The site on this target, UniProt Q9FT69, poses a problem of mixed chemistry. Leucines, isoleucines and aromatic rings lie among polar and charged groups on helices, a short strand and loops, so a binder has to cover greasy surface while leaving the polar atoms with either water or a hydrogen-bond partner. The binder here is a 121-residue nanobody. All structures are models, and every outcome rests on a computed assessment of the interface, with no affinity measured.

The target sequence is LSTWVAHKDCLVLAATGSGKSLCFQIPALLTGKVVVVISPLISLMHDQCLKLSRHKVSACFLGSGQLDNCIEEKAMQGMYQIIYVCPETVVRLIKPLQKLAKTHGIALFAIDEAHCVSKWGHDFRPHYRKLSVLRENFCASNLEFLEYDVPIMALTATATVNVQEDILESLHLSKET

The starting nanobody is QLQLVETGGGLVKPGGSLRLSCVVSGFTFSHYAMAWVRQAPGKELEWVSGISPSGGRIYYKDSVKGRFTISTDNAKNTLYLQMSSLKPEDTAVYYCARYSKDWTRSMFDYWGQGTQVTVSS

The predicted pose of the binder on its target:
Amino acid sequence: LSTWVAHKDCLVLAATGSGKSLCFQIPALLTGKVVVVISPLISLMHDQCLKLSRHKVSACFLGSGQLDNCIEEKAMQGMYQIIYVCPETVVRLIKPLQKLAKTHGIALFAIDEAHCVSKWGHDFRPHYRKLSVLRENFCASNLEFLEYDVPIMALTATATVNVQEDILESLHLSKET
Amino acid sequence: QLQLVETGGGLVKPGGSLRLSCVVSGFTFSHYAMAWVRQAPGKELEWVSGISPSGGRIYYKDSVKGRFTISTDNAKNTLYLQMSSLKPEDTAVYYCARYSKDWTRSMFDYWGQGTQVTVSS
């Protein structure tokens, strides 16, 4: 967790059930800034939002599986501390998210199940390979209102060295994790 | 008075079927998305399926896809969950829930009391 305080990217390798989601939830609570979480499954996003709402943390998800079209508009207005999105949806929302970063701040992007980016893994998902746009579109060199690049936190329960390297290369992450 | 009342739970053997019903009163049923959410003993709440107000968009948790069917009957203000090929891991209390229009406070704003489903030999 000290890595996001230093404004650096990181790769989190943590077993299922070890509290991996706290790694991105705590920064949202501590900073008051929005955390955007990329997740591959509708059921995972539903369950996370349900859990957070019972703990009085404002959260939503956007994209596939969302039944209410108004939630996206409210999310881009800064109404939710934690926004879960499908990989394909975050690519569509780059410009609104840049505005959100300016008006409310984005503490980090969390890429959950990051092994989905790798063809060498058992759970490859092609839309994950497009997530390098996050680095490209949320760096301080391209957005003058940013003092630092928005950190990218990649999270996975298991990854071989080859999968880890593929994650870092495909997402254009720094190697200082 | 807004009410969500589930029925149709019971004891069933593995491979069996049940149909859950949730009768709704006190709001315009066709204006709200609805969901089934379950809780196994000692476990967290788990979303099972959701259906849009029009019925045109339907989503399932992967582990129940192909076995469960969510549907509505607007004339009867009733939400259904048809469950087939039931497994012991489907054992839970099943809740009918209404999606909030504003998730800042809660994802679901109204819940039924739940109906017990037990899948056992």

Numbering runs sequentially along each chain and follows no antibody scheme. In the starting model, the nanobody's framework residues L45, W47 and W111 join Y99, M107 and F108 of CDR3 against the target helix bearing H46 and L50. Binder A33, R57, Y59 and Y99 gather around L67 on a target loop, while binder W103 lies against target C60, F61, Q66, I71 and Y80. Each design is made from the best so far, the incumbent.

The first design carries S54G and S106T, and the predicted interaction is undisturbed. Position 54, in CDR2, has no stable contact with the target as either serine or glycine. In CDR3, S106 only grazes target S53, whereas T106 hydrogen bonds to it. That bond brings no evident gain in this pairing, and the starting sequence remains the incumbent.

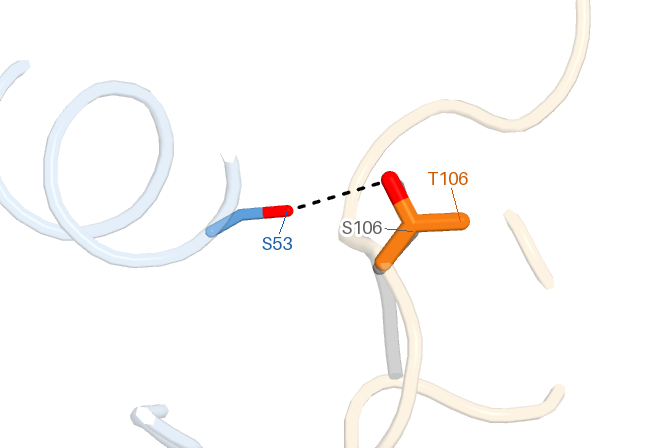
Binder mutation S106T beside target S53, with the old side chain in gray, the new one in orange and the target in blue. The close-ups each come from a single predicted structure, whose polar contacts are dashed; the description keeps to bonds found in a majority of the models.

Relative to the incumbent, F29Y with S106T makes the modelled interaction stronger. T106 again bonds to target S53, position 29 in CDR1 makes no lasting contact with either ring, and binder W103 loses its contact with target Q66. Since the same hydrogen bond appears in the previous design without a gain, the contacts do not explain the difference, though Y29 might act through the conformation of its loop. Both mutations are carried forward.

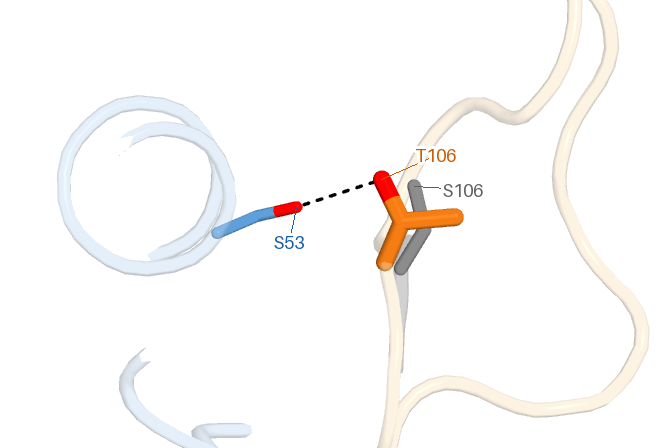
Binder mutation S106T with target S53.

Introduced into the incumbent, Y29F, S30D and A33K produce a predicted loss in binding. Positions 29 and 30 stay out of the interface. A33 rests against target L67, and the lysine keeps that contact while reaching on to target D68. One might expect lysine to welcome an aspartate neighbor, but confining a long, charged side chain beside a leucine may cost more than it returns. The other mutations could also contribute, and none is kept.

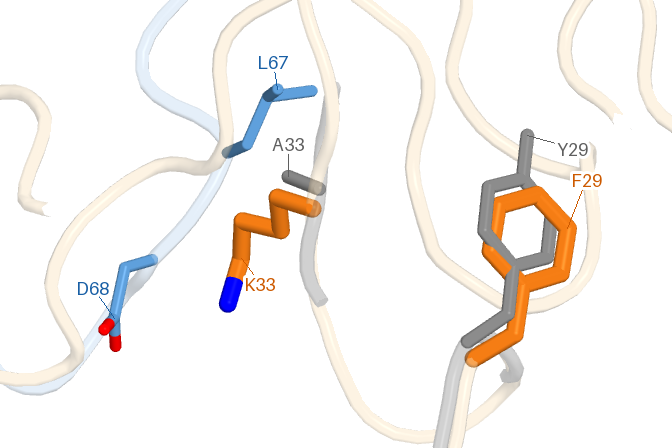
Binder mutations A33K and Y29F with target L67 and D68.

The likely effect of Y29F, H31W and R105K is that binding gets neither stronger nor weaker. Neither CDR1 position engages the target, even with a tryptophan at 31, and lysine at 105 brushes target S53 just as arginine does, with the same charge. The incumbent stands, although Y29 is evidently dispensable in this combination.

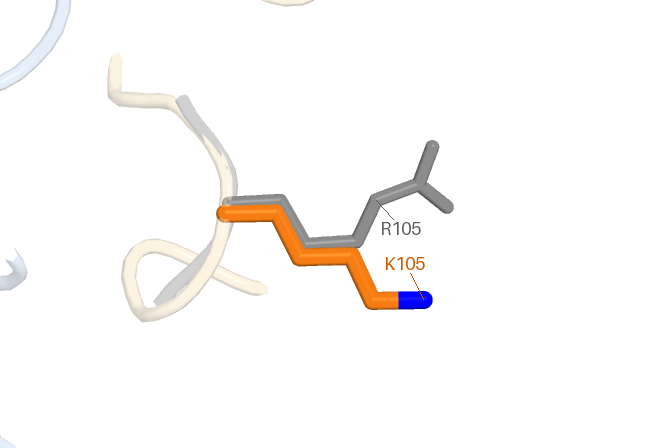
Binder mutation R105K, with no target residue near enough to draw.

For the Y29F, R98K and K101R variant, predicted affinity decreases. Positions 29 and 98 have no stable target contact before or after, and residue 101 only skims target D68 and K74 in either form. Binder W103 even regains target Q66, so the contacts offer no explanation. Exchanging arginine and lysine preserves charge but alters shape and hydrogen bonding, which could matter within CDR3. The design is set aside.

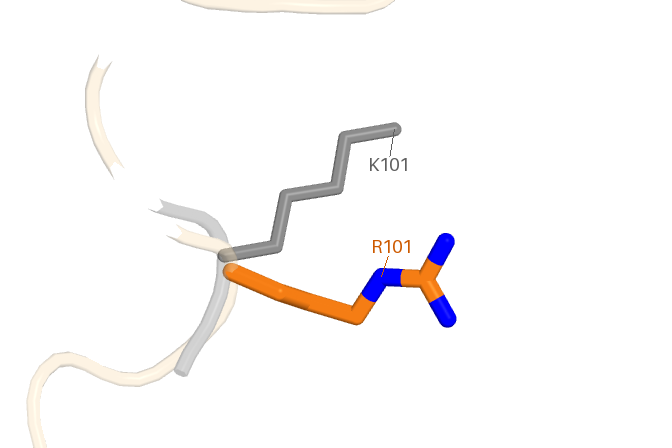
Binder mutation K101R, with no target residue close enough to show.

Due to Y59L, W103F and M107L, the predicted interaction is severely undermined. The nanobody can no longer be placed reliably, so only the old contacts can be read. In the incumbent, Y59 lies against target I42, G65 and L67, and W103 against C60, F61, I71 and Y80. Binder M107 covers target H46, C49 and L50 and makes a backbone hydrogen bond with S53. Shrinking both aromatics and branching the flexible methionine plausibly disrupts packing across the site, but the blame cannot be apportioned. The incumbent is retained.

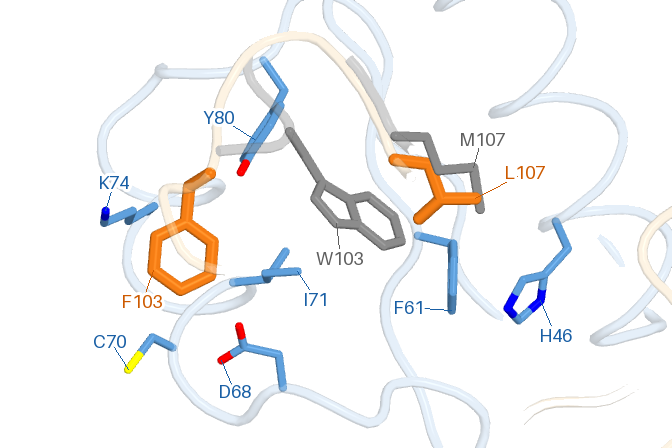
Binder mutations W103F and M107L with target H46, F61, D68, C70, I71, K74 and Y80.

Compared with the incumbent, Y29F, A33N and T106V make the computed interaction stronger. Residue 29 stays clear of the target. N33 keeps alanine's contact with target L67 without extending to D68, and its compact, neutral amide may suit the edge of that loop. Valine resembles threonine in shape but lacks the hydroxyl, so the bond to target S53 dwindles to a glancing contact. That bond is therefore not essential, whichever mutation supplies the gain. This design becomes the incumbent, differing from the start by A33N and S106V.

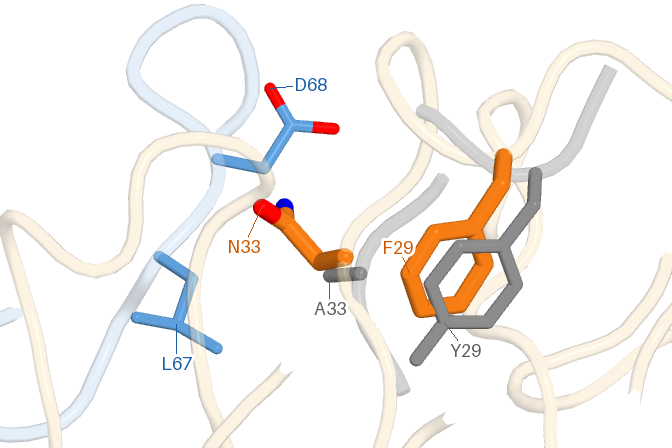
Binder mutations A33N and Y29F with target L67 and D68.

Placed in this incumbent, N33H and V106T produce a loss in modelled binding. T106 recovers the hydrogen bond to target S53, while H33 presses against target D68 as well as L67, much as lysine does. Because T106 is tolerated in earlier designs, suspicion falls on the larger residue at 33, which may crowd the loop. Neither mutation is adopted.

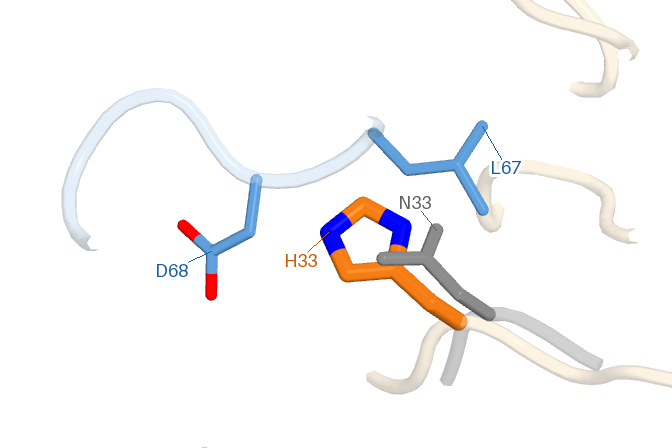
Binder mutation N33H with target L67 and D68.

The expected effect of N33M, R57V and Y59L is that binding gets far weaker. No dependable arrangement of the complex emerges. All the replaced residues touch target L67 in the incumbent, where R57 also hydrogen bonds to the loop's backbone and to target N69, and Y59 lies against target G65. Valine has neither the reach nor the side-chain donors of arginine, and leucine lacks tyrosine's flat face, so the hold on this loop probably gives way. These mutations are dropped.

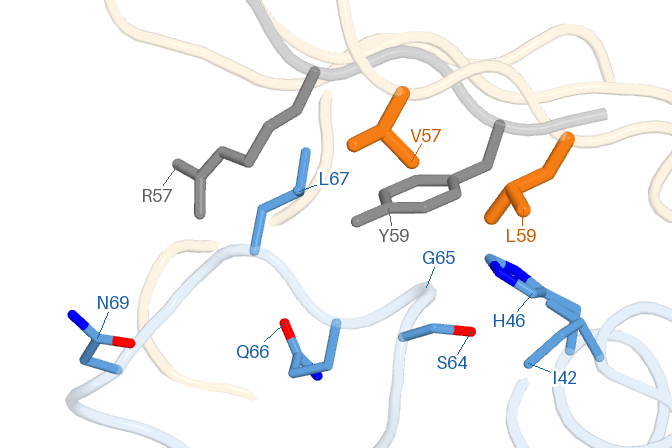
Binder mutations Y59L and R57V with target I42, H46, S64 through L67, and N69.

With N33Y, S52K, K101D and V106L, predicted affinity falls steeply, and the placement is too uncertain to assign new contacts. In the incumbent, N33 meets target L67 and S52 grazes it, while K101 sits lightly by target D68 and K74, and V106 by S53. Tyrosine and lysine may overfill the space around L67, and the charge reversal at 101 could repel D68, although these causes cannot be separated. The incumbent holds.

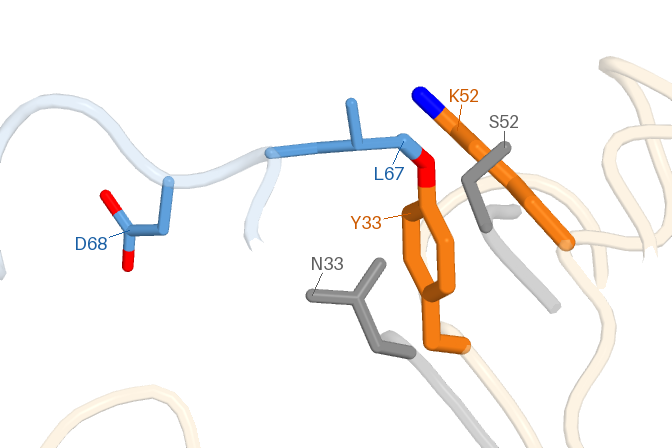
Binder mutations N33Y and S52K with target L67 and D68.

Owing to H31S, A35G, G50S and V106T, the modelled interaction is reinforced. Positions 31 and 35 make no stable target contact, S50 adds a light touch on target H46 to glycine's on L67, and T106 restores the bond to target S53. The neighbors adjust too: binder W103 gains target Q66 and F108 gains H46, while W47 loses its hydrogen bond to H46 and Y99 its packing against L67. Removing a methyl at 35 while adding a side chain at 50 may let this face settle differently, but no mutation is tested alone. All four pass into the new incumbent.

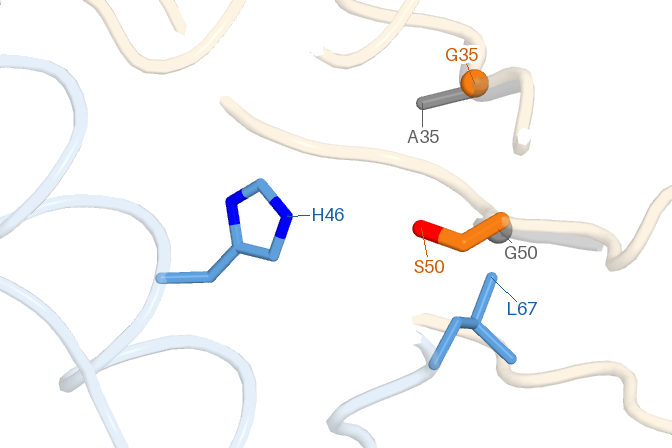
Binder mutations G50S and A35G with target H46 and L67.

Relative to the incumbent, S52N makes the predicted interaction neither stronger nor weaker. Asparagine, like serine, merely brushes target L67. Binder R57 loses its hydrogen bond to the L67 backbone without apparent cost, which suggests some play in how this loop is held. S52 stays.

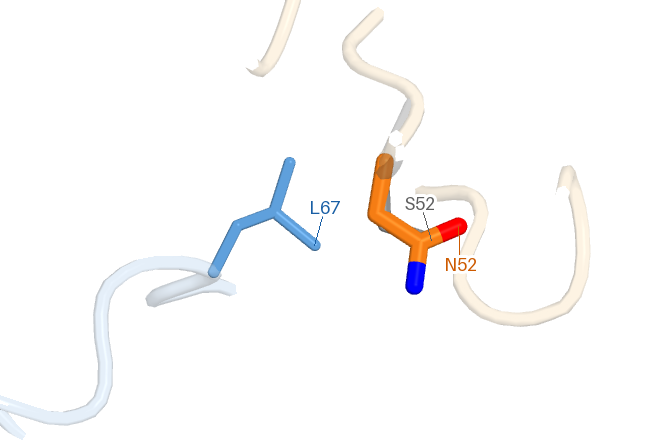
Binder mutation S52N with target L67.

Introduced together, T104Q and F108H produce no net change in computed binding. Q104 keeps threonine's contact with target M79 but gives up Y80. F108 packs against target H46 and L50, whereas the more polar histidine only skims L50 and S53. Elsewhere, binder R57 loses its bonds to the target backbone and W103 parts from Y80. In exchange, binder V37 meets target L50, and D102 makes a backbone hydrogen bond with target D68, albeit bringing like charges close. Gains and losses may cancel, and the incumbent is unchanged.

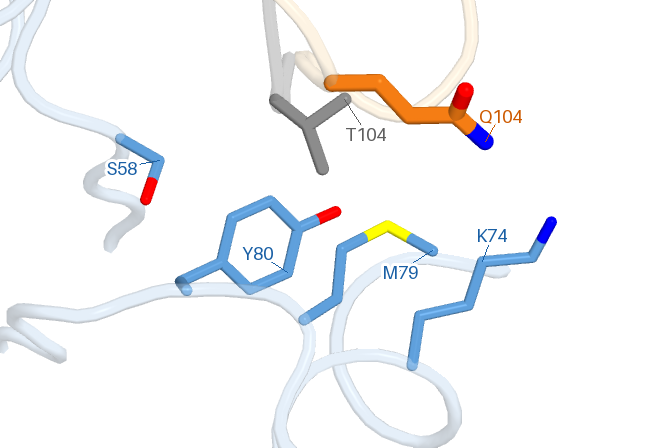
Binder mutation T104Q with target S58, K74, M79 and Y80.

The likely effect of S31K is that predicted binding stays about the same. Neither side chain engages the target, consistent with a position that can leave a charge in solvent. Binder Y99 and F108 lose their packing against target H46 with no clear penalty. The mutation is not taken up.

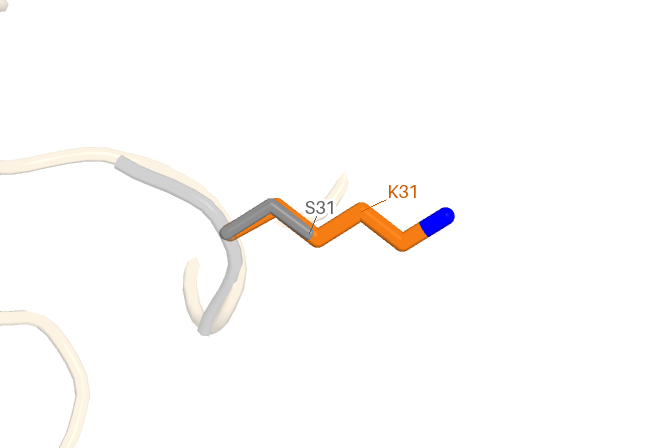
Binder mutation S31K, with no target residue within drawing range.

The best design overall thus carries H31S, A33N, A35G, G50S and S106T. It is predicted to bind far better than the starting nanobody, though confidence in its modelled interface is only moderate.

Its sequence is QLQLVETGGGLVKPGGSLRLSCVVSGFTFSSYNMGWVRQAPGKELEWVSSISPSGGRIYYKDSVKGRFTISTDNAKNTLYLQMSSLKPEDTAVYYCARYSKDWTRTMFDYWGQGTQVTVSS

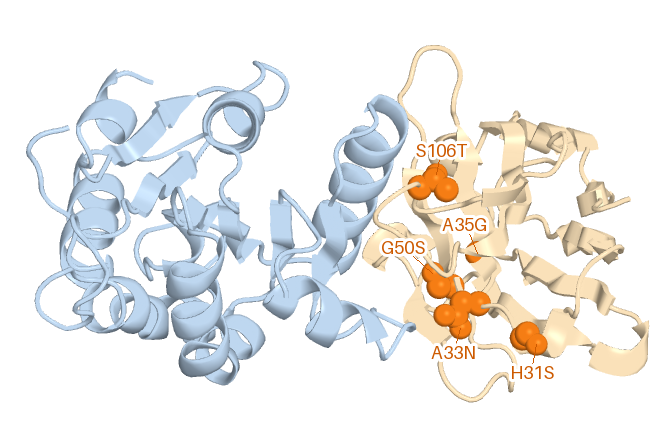
The whole final complex, with the target in pale blue, the binder in pale orange and the side chains that differ from the start as orange spheres.

For this target, the predictions favor broad nonpolar contact edged with hydrogen bonds. Binder L45, W47, M107, F108 and W111 cover the target helix around H46 and L50, with Y99 bonding to H46, and the large ring of W103 spans the target patch around F61, I71 and Y80. The target's L67 loop appears best served by a long hydrogen-bond donor at binder position 57, an aromatic at 59 and a compact residue such as asparagine at 33. G35, S50 and T106 are favored as part of a group, with the hydroxyl at 106 optional. Position 31 is permissive, and S52N and the T104Q and F108H pair are tolerated.

The predictions argue against long or bulky side chains at 33, and against combinations that trim R57, Y59 or W103 or replace M107, with the caveat that each of these was changed alongside other residues. They favor keeping those large side chains and making small adjustments around them.